Student: The target is a SnoaL-like domain-containing protein from Salinicoccus, possibly just one domain of it. Its sequence is: MTNNNEMIDTADRWIEYCNEQDLEGLAGITAEELEVHGPKGTATIDKTGLKEWMERANLKLETFEHYARDNKVVMGQHGIWLDTNGAVKGEQDVYTVLVFDREKVGALGRFDDKEQAFDVTGLEEGDRIR

The binder is a nanobody, starting from: QVQLQESGGGLVQAGGSLRLSCAASGRTSSITITGWFRQAPGKEREFVAAVTKGFLITYNADSVKGRFTISRDNAKNTVSLQMNSLKPEDTAVYYCAAGRSVYGGNIDAEYWGQGTQVTVSS

Co-folded model of the target and the binder:
């Protein structure tokens, strides 16, 4: 059984692997089939799809708050998008949801605000851990 | 290799309710979306409703909004369709369908059940 602090530690490591472009690390804590939800829709991807997803993002995420209950983590994050020259192209806050299947990330969703992330997870302000 | 089994169909009076269930088995790990299509005699199969596995996002055809509610129980790996305020026009064979993606509201159905008859009498 994974407690909330262990789950949040894994979620933070998951984000670190994304920021570092560390596919081996990321794949090691991600389920073989990952459900990914974004503005255009939802799909299940394998390791090849995970590699392509990570490379396409080209952003850095810094987590400033965590909510957790059951097998779900909602992270409030400051995002910095970079252009091909490494200059900051844009910045905004986003909310990332991770749903765990046992000890691995089984689903990923990215949302523009906290309310949307709460709607899909059933979490609320009282579930804040950090 | 995914198998889908529908249940809950039958005969009901107009205004009545039925609850359909779809149980999935086999290699379900790649399934993202599960839902329902229906086909009345002489008509093309049409989308009814669907729900995603991880975030439980629902999609509904306009013709059933407000009357049908789709839900998913991940512990039992089942998807249910609660059909209220049924009309004779809802008479059809209802098919459970499942697939790996949904984009722009378009469902990529790869697996189909055998269908269950719903008949709504006036």
């Amino acid at each position: 059984m994974t407690n909330n602090n262990e789950m949040i530690d894994t979620a933070d490591r998951w984000i670190e692997y994304c920021n570092e472009q560390d596919l081996e690390g990321l794949a090691g804590i991600t389920a073989e089939e990952l459900e990914v939800h974004g503005p255009k829709g939802t799909a299940t991807i394998d390791k090849t799809g995970l590699k392509e997803w990570m490379e396409r993002a080209n952003l850095k995420l810094e987590t400033f708050e965590h909510y957790a209950r059951d097998n779900k983590v909602v992270m409030g994050q400051h995002g910095i998008w970079l252009d091909t020259n490494g200059a900051v192209k844009g910045e905004q806050d986003v909310y990332t949801v991770l749903v765990f299947d046992r000890e691995k990330v089984g689903a990923l969703g990215r949302f523009d605000d906290k309310e949307q992330a709460f709607d899909v997870t059933g979490l609320e302000e009282g579930d804040r851990i950090r | 290799q995914v198998q889908l089994q529908e249940s809950g169909g039958g005969l009901v009076q107009a205004g009545g309710s039925l609850r359909l269930s779809c149980a999935a088995s086999g290699r379900t790990s790649s399934i993202t979306i599960t839902g329902w299509f229906r086909q009345a005699p002489g008509k093309e199969r049409e989308f009814v409703a669907a729900v995603t596995k991880g975030f439980l996002i629902t999609y509904n055809a306009d013709s059933v909004k407000g009357r049908f509610t789709i839900s998913r129980d991940n512990a039992k790996n089942t998807v249910s369709l609660q059909m209220n305020s049924l009309k004779p026009e809802d008479t059809a064979v209802y098919y459970c369908a499942a697939g790996r993606s949904v984009y722009g509201g378009n469902i990529d159905a790869e697996y189909w059940g055998q269908g269950t008859q719903v008949t709504v009498s006036s």

Where does it sit?

Tutor: All structures and binding verdicts here come from computation, not experiment. Numbering is sequential along each chain, with no antibody scheme. The nanobody's CDR3 makes backbone hydrogen bonds along the target's Lys40 to Thr44, with CDR1 alongside. In CDR2, Phe55 rests in a largely nonpolar patch formed by the target's His37, Val97, Val99, Ala107, Leu108, Gly109 and Val120. This is our first working design.

Student: How does Phe55Tyr + Ile57His + Val102Gln compare with it in affinity?

Tutor: It is predicted to fall far short, with no reliable docking. Originally, Phe55 fills that patch, Ile57 leans on the target's His37, and Val102 touches and backbone-bonds to the target's Thr42. All three replacements add polarity, which may be costly to bury, but their effects can't be separated.

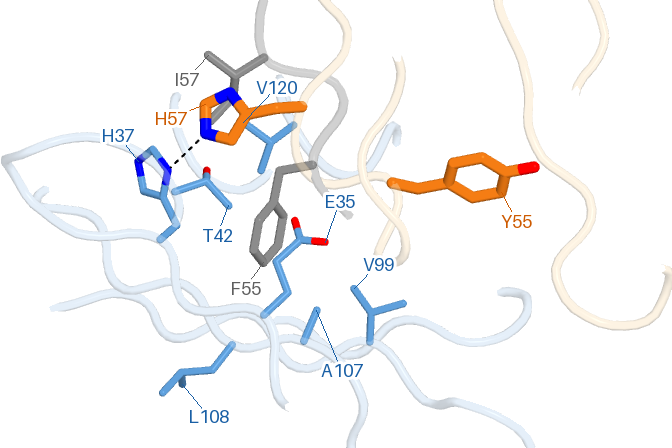
Phe55Tyr and Ile57His near the target's His37, Val99 and Ala107, with old side chains gray, new ones orange and target residues blue. In every panel, a dashed line is a polar contact in that particular model; some don't hold up in repeat predictions, and the text doesn't count them.

Student: Tell me if Thr52His + Arg100Lys + Tyr103Gly compromises binding.

Tutor: Yes, predicted binding is weaker. His52 keeps the contact with the target's Thr42 and adds a hydrogen bond to its Glu35. Lys100 forms a salt bridge with the target's Glu33, but loses the arginine's hydrogen bonds to its Thr44. Gly103 gains a backbone bond to Thr42 while giving up the tyrosine's contacts with the target's Lys40 and Ala43. The losses apparently outweigh the gains.

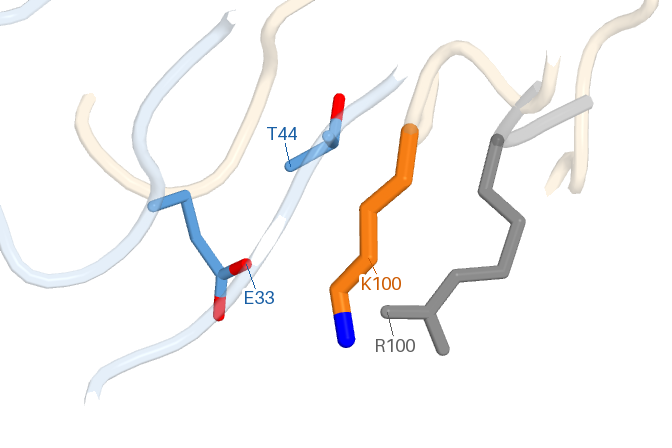
Arg100Lys beside the target's Glu33 and Thr44.

Student: Does Phe55Ser give better affinity than the working design has?

Tutor: No, far poorer predicted affinity, and the model finds no convincing placement. This single mutation swaps the ring in the nonpolar patch for a small, polar side chain. That suggests Phe55 is an anchor, with serine too short to cover the same surface.

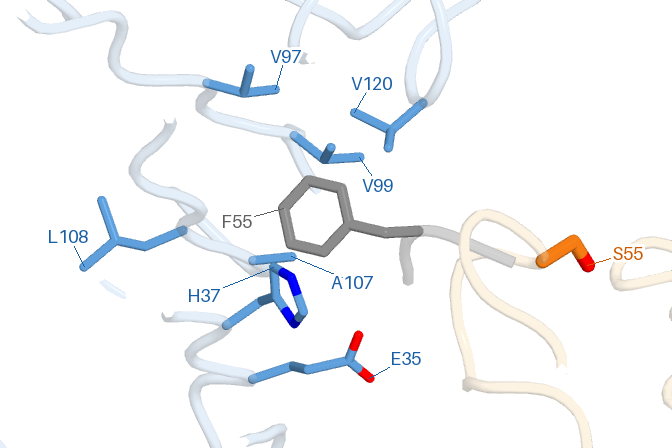
Phe55Ser, overlaid on the earlier design's pose, among the target's His37, Val97, Val99 and Leu108.

Student: Would you keep the Gly54Phe mutant or drop it?

Tutor: Either way; predicted binding hardly shifts, so we stay with glycine. The backbone hydrogen bond to the target's Glu35 survives, and the ring adds contact with Glu35 and the target's Ala107. There is room here, but occupying it brings no evident gain on its own.

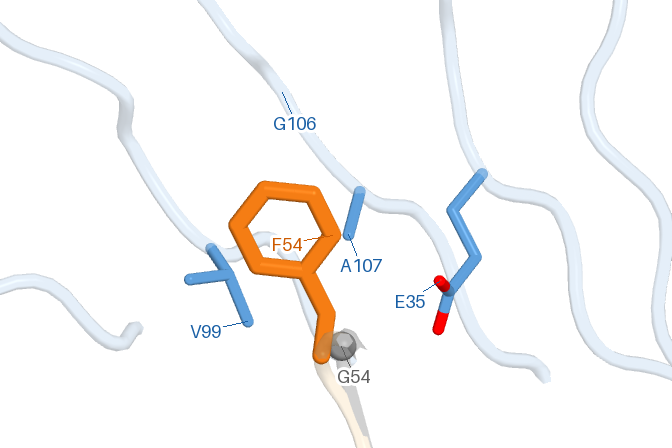
Gly54Phe near the target's Glu35, Val99, Gly106 and Ala107.

Student: Would Gly54Phe + Ile107Asn tighten or loosen the grip?

Tutor: Tighten it, by the prediction, and both mutations enter the working design. Phe54 now also reaches the target's Val99, Asp101 and Gly106, while the binder's Thr52 and Lys53 gain hydrogen bonds to the target's Glu35. Since Gly54Phe alone changes little, Ile107Asn seems to matter, perhaps only in partnership with it. Neither isoleucine nor asparagine at this CDR3 position steadily touches the target, so its effect is presumably indirect.

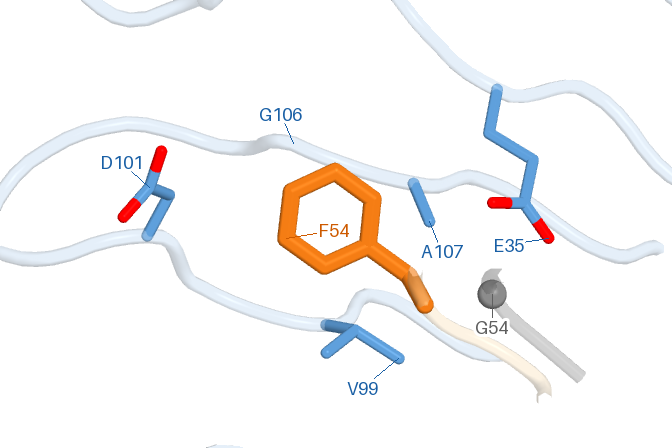
Gly54Phe with the target's Glu35, Val99, Asp101, Gly106 and Ala107.

Student: How does Tyr59Phe + Tyr103Leu compare?

Tutor: It closely matches the working design in predicted affinity, and isn't adopted. Without a hydroxyl, Phe59 loses the hydrogen bond to the target's Thr42, and Leu103 lets go of the target's Lys40 and Ala43. New contacts from the binder's Thr32 and Arg100 to the target's Glu33 may compensate.

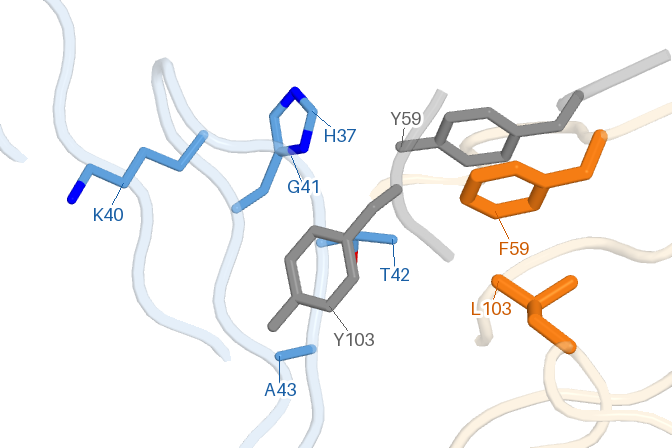
Tyr59Phe and Tyr103Leu near the target's Lys40, Gly41, Thr42 and Ala43.

Student: Tell me if Ile33Ser + Phe55His + Ile57Trp compromises binding.

Tutor: Yes, severely, in the prediction; no dependable complex emerges. Ile33 had lain against the target's Thr42, and Ile57 against its His37. A smaller, more polar ring in place of Phe55 is a plausible cause, though shrinking position 33 or crowding position 57 could contribute.

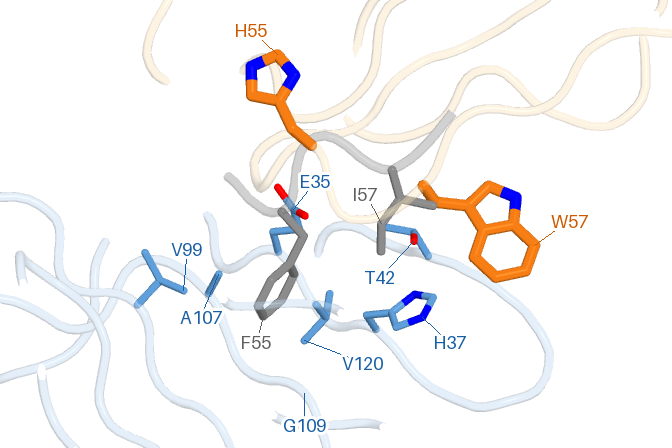
Phe55His and Ile57Trp, overlaid on the earlier design's pose, near the target's His37, Val99 and Ala107.

Student: Does Phe54Ile + Arg100Trp give better affinity?

Tutor: No, much poorer computed affinity. Ile54 keeps the backbone bond to the target's Glu35 but no longer reaches its Asp101 or Gly106. In the working design, Arg100 has a salt bridge to the target's Glu33 and a backbone bond to its Thr44; uncharged Trp100 makes neither and only grazes the surface. Either loss could matter.

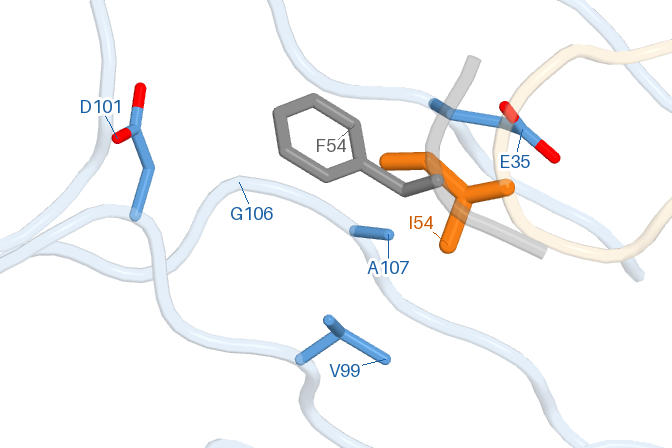
Phe54Ile with the target's Glu35, Val99, Asp101 and Ala107.

Student: Would you keep or drop Ser30Tyr + Thr32Ile?

Tutor: Either way; expected binding is about level, so the working design stands. Tyr30 settles against the target's Glu33, which serine only brushes. Ile32 trades threonine's hydrogen bond to the target's Thr44 for packing against its Glu33, Glu35 and Thr44. This looks like an even exchange.

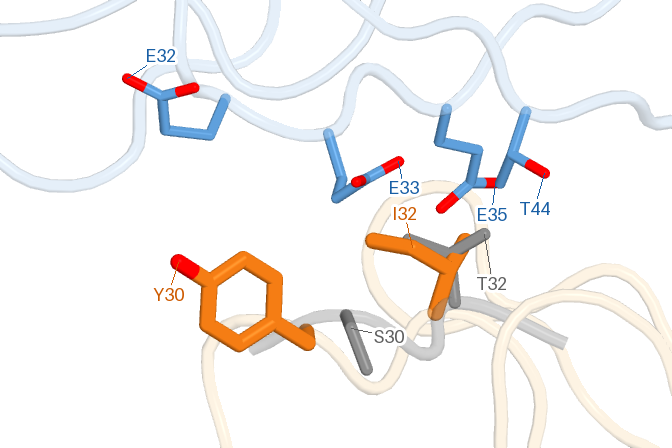
Ser30Tyr and Thr32Ile beside the target's Glu32, Glu33, Glu35 and Thr44.

Student: Would Gly99Leu tighten or loosen the grip?

Tutor: Tighten it greatly, the model says, and it joins the working design. The glycine has no lasting target contact, and leucine only skims the target's Thr44, so direct contact hardly explains the gain. Elsewhere, the binder's Ile33 picks up the target's Ala43, and Tyr59 the target's Gly41. Leucine may steady the binding loops by filling space and limiting CDR3's flexibility.

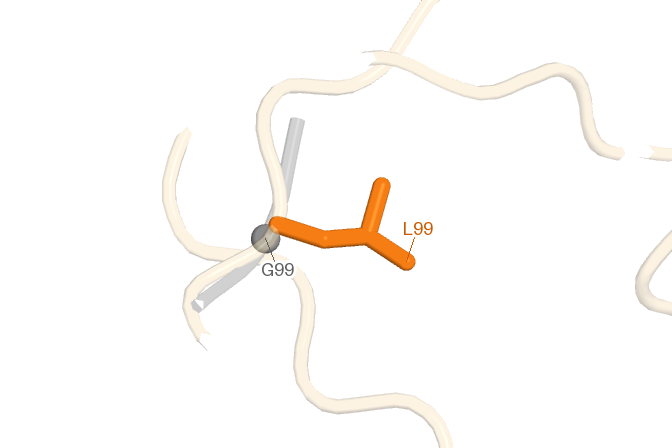
Gly99Leu, with no target residue near enough to be drawn.

Student: How does Ser30Lys + Phe54His + Ile57Thr compare?

Tutor: It is predicted to outperform the working design, so all three carry forward. Lys30 turns a glancing contact into a salt bridge with the target's Glu33. His54 preserves the phenylalanine's contacts, and its polar ring may suit the target's acidic Glu35 and Asp101. Thr57 largely withdraws from the target's His37. The salt bridge is an appealing explanation, but no mutant tests it alone.

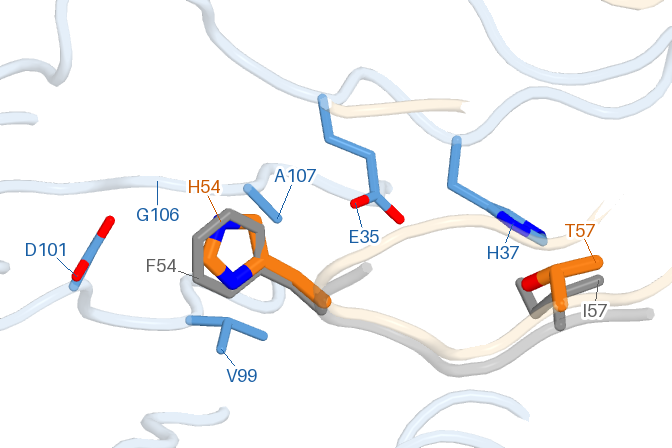
Phe54His and Ile57Thr near the target's Glu35, His37, Asp101 and Ala107.

Student: Tell me if Arg27Leu + Thr52Lys compromises binding.

Tutor: Yes, predicted binding suffers badly, leaving no trustworthy pose. Leucine cannot replace Arg27's salt bridge to the target's Glu32. Thr52 sits against the target's Glu35 and Thr42, hydrogen-bonding to the former, and a long lysine may not fit there despite its favorable charge. The blame could lie with either.

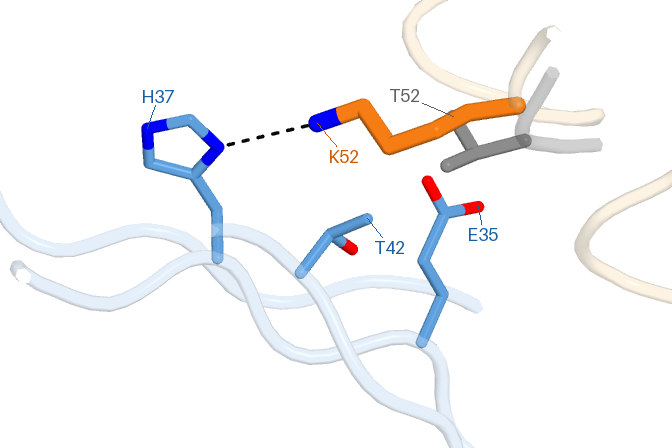
Thr52Lys near the target's Glu35, His37 and Thr42.

Student: Does Ser101Gly give better affinity?

Tutor: No, about equal predicted affinity, and serine stays. It rests on the target's Ala43, whereas glycine makes only faint contact with Ala43 and neighboring Thr42. The serine side chain seems to contribute little.

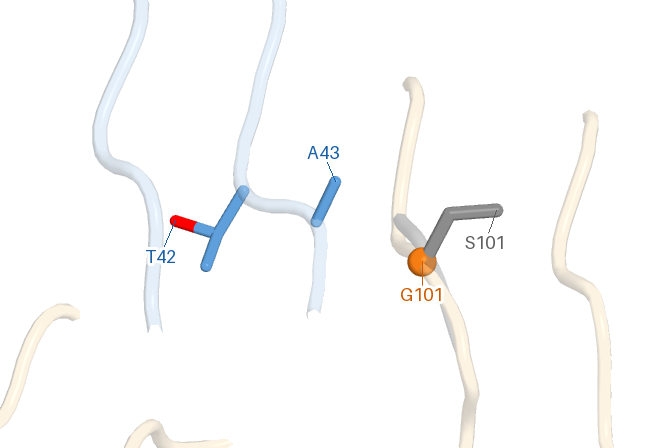
Ser101Gly beside the target's Thr42 and Ala43.

Student: Would you keep or drop Tyr103Phe?

Tutor: Either way; modelled binding is essentially unchanged, so tyrosine remains. Phenylalanine covers the same target residues, Lys40, Gly41 and Ala43, and adds Thr42. The hydroxyl appears dispensable.

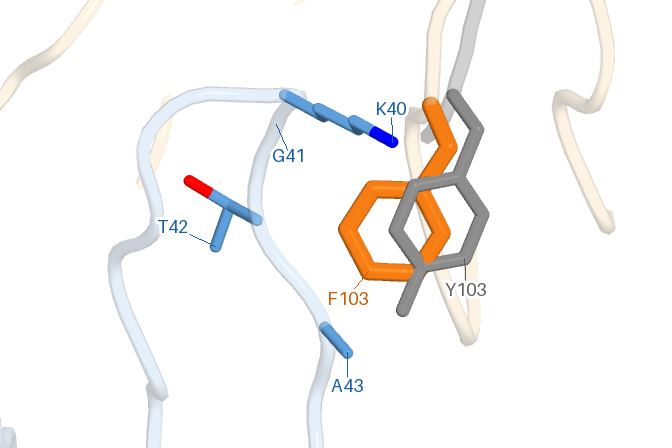
Tyr103Phe against the target's Lys40, Gly41, Thr42 and Ala43.

Student: Would Ile33Val + Tyr59Trp tighten or loosen the grip?

Tutor: Loosen it sharply, according to the prediction. The shorter Val33 loses contact with the target's Thr42 and Ala43. Trp59 loses the tyrosine's hydrogen bonds to Thr42 and its packing on the target's Gly41. The earlier Phe59 mutant tolerates losing the hydroxyl, so tryptophan's bulk or the weakening of two supports at once may be the problem.

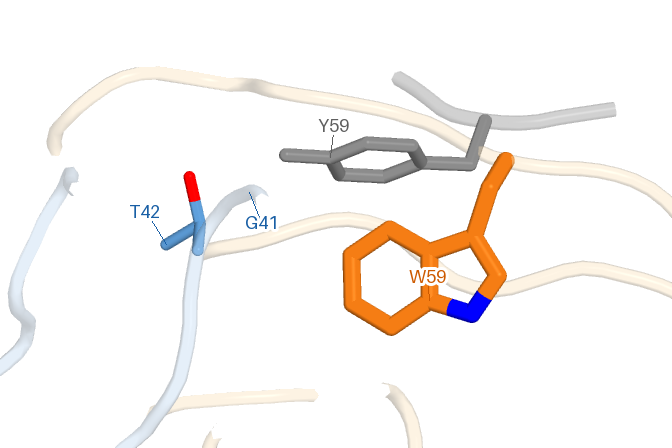
Tyr59Trp beside the target's Gly41 and Thr42.

Student: How does Arg27Gly + Phe55Pro + Tyr103Lys compare?

Tutor: It falls far short in predicted affinity, and the nanobody shifts on the target. Gly27 loses the salt bridge to the target's Glu32, and Lys103 scarcely meets the target's Lys40 and Gly41. Pro55 leaves the nonpolar patch and, lacking a backbone NH, cannot donate the hydrogen bond Phe55 makes to the target's Glu35. That fits the anchor idea, though all three may contribute.

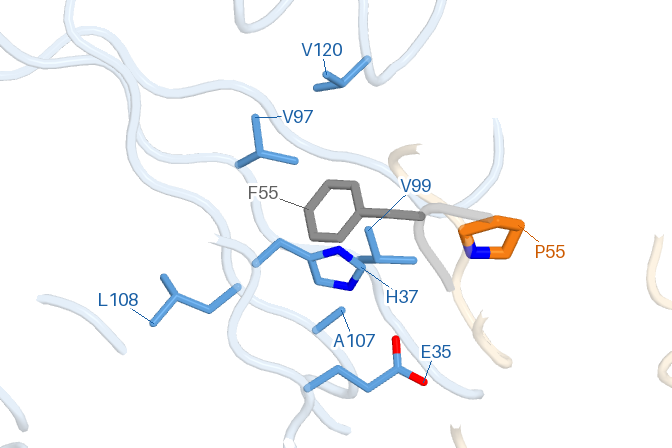
Phe55Pro near the target's Glu35, His37, Val97 and Val99.

Student: Which design comes out best overall?

Tutor: The one carrying Ser30Lys + Gly54His + Ile57Thr + Gly99Leu + Ile107Asn. It has a confidently modelled interface and is predicted to bind far better than the start: QVQLQESGGGLVQAGGSLRLSCAASGRTSKITITGWFRQAPGKEREFVAAVTKHFLTTYNADSVKGRFTISRDNAKNTVSLQMNSLKPEDTAVYYCAALRSVYGGNNDAEYWGQGTQVTVSS

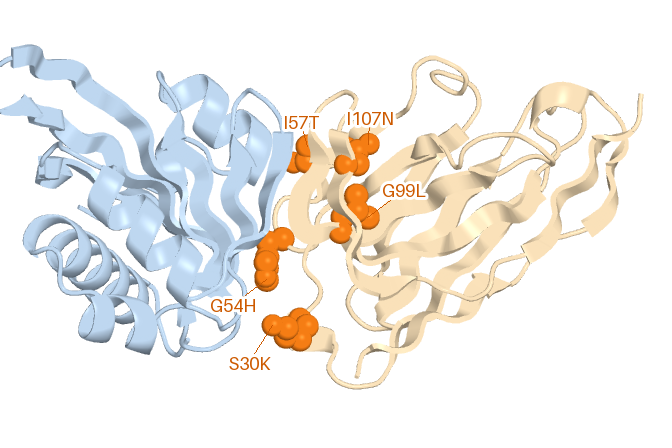
The final complex, with the target pale blue, the binder pale orange and side chains that differ from the start as orange spheres.

Student: So what does this target want from a binder?

Tutor: The predictions favor phenylalanine at binder position 55, filling the nonpolar patch. Beside it, they favor Thr52 and the backbone of positions 53 to 55 hydrogen-bonding to the target's Glu35, with a histidine or phenylalanine ring at 54. Positive side chains at 27, 30 and 100 complement the target's Glu32 and Glu33.

Along the target's Lys40 to Thr44, the favored arrangement is CDR3 backbone pairing, flanked by Ile33, Tyr59 and either tyrosine or phenylalanine at 103. Leu99, and apparently Asn107, help with little or no direct contact, while positions 32 and 101 seem forgiving.

Above all, the predictions argue against replacing Phe55, since every mutant that does so fares much worse. More tentatively, as these mutations come only in combinations, they discourage removing the charge at 27 or 100, shrinking Ile33, and putting larger side chains at 52 or 59.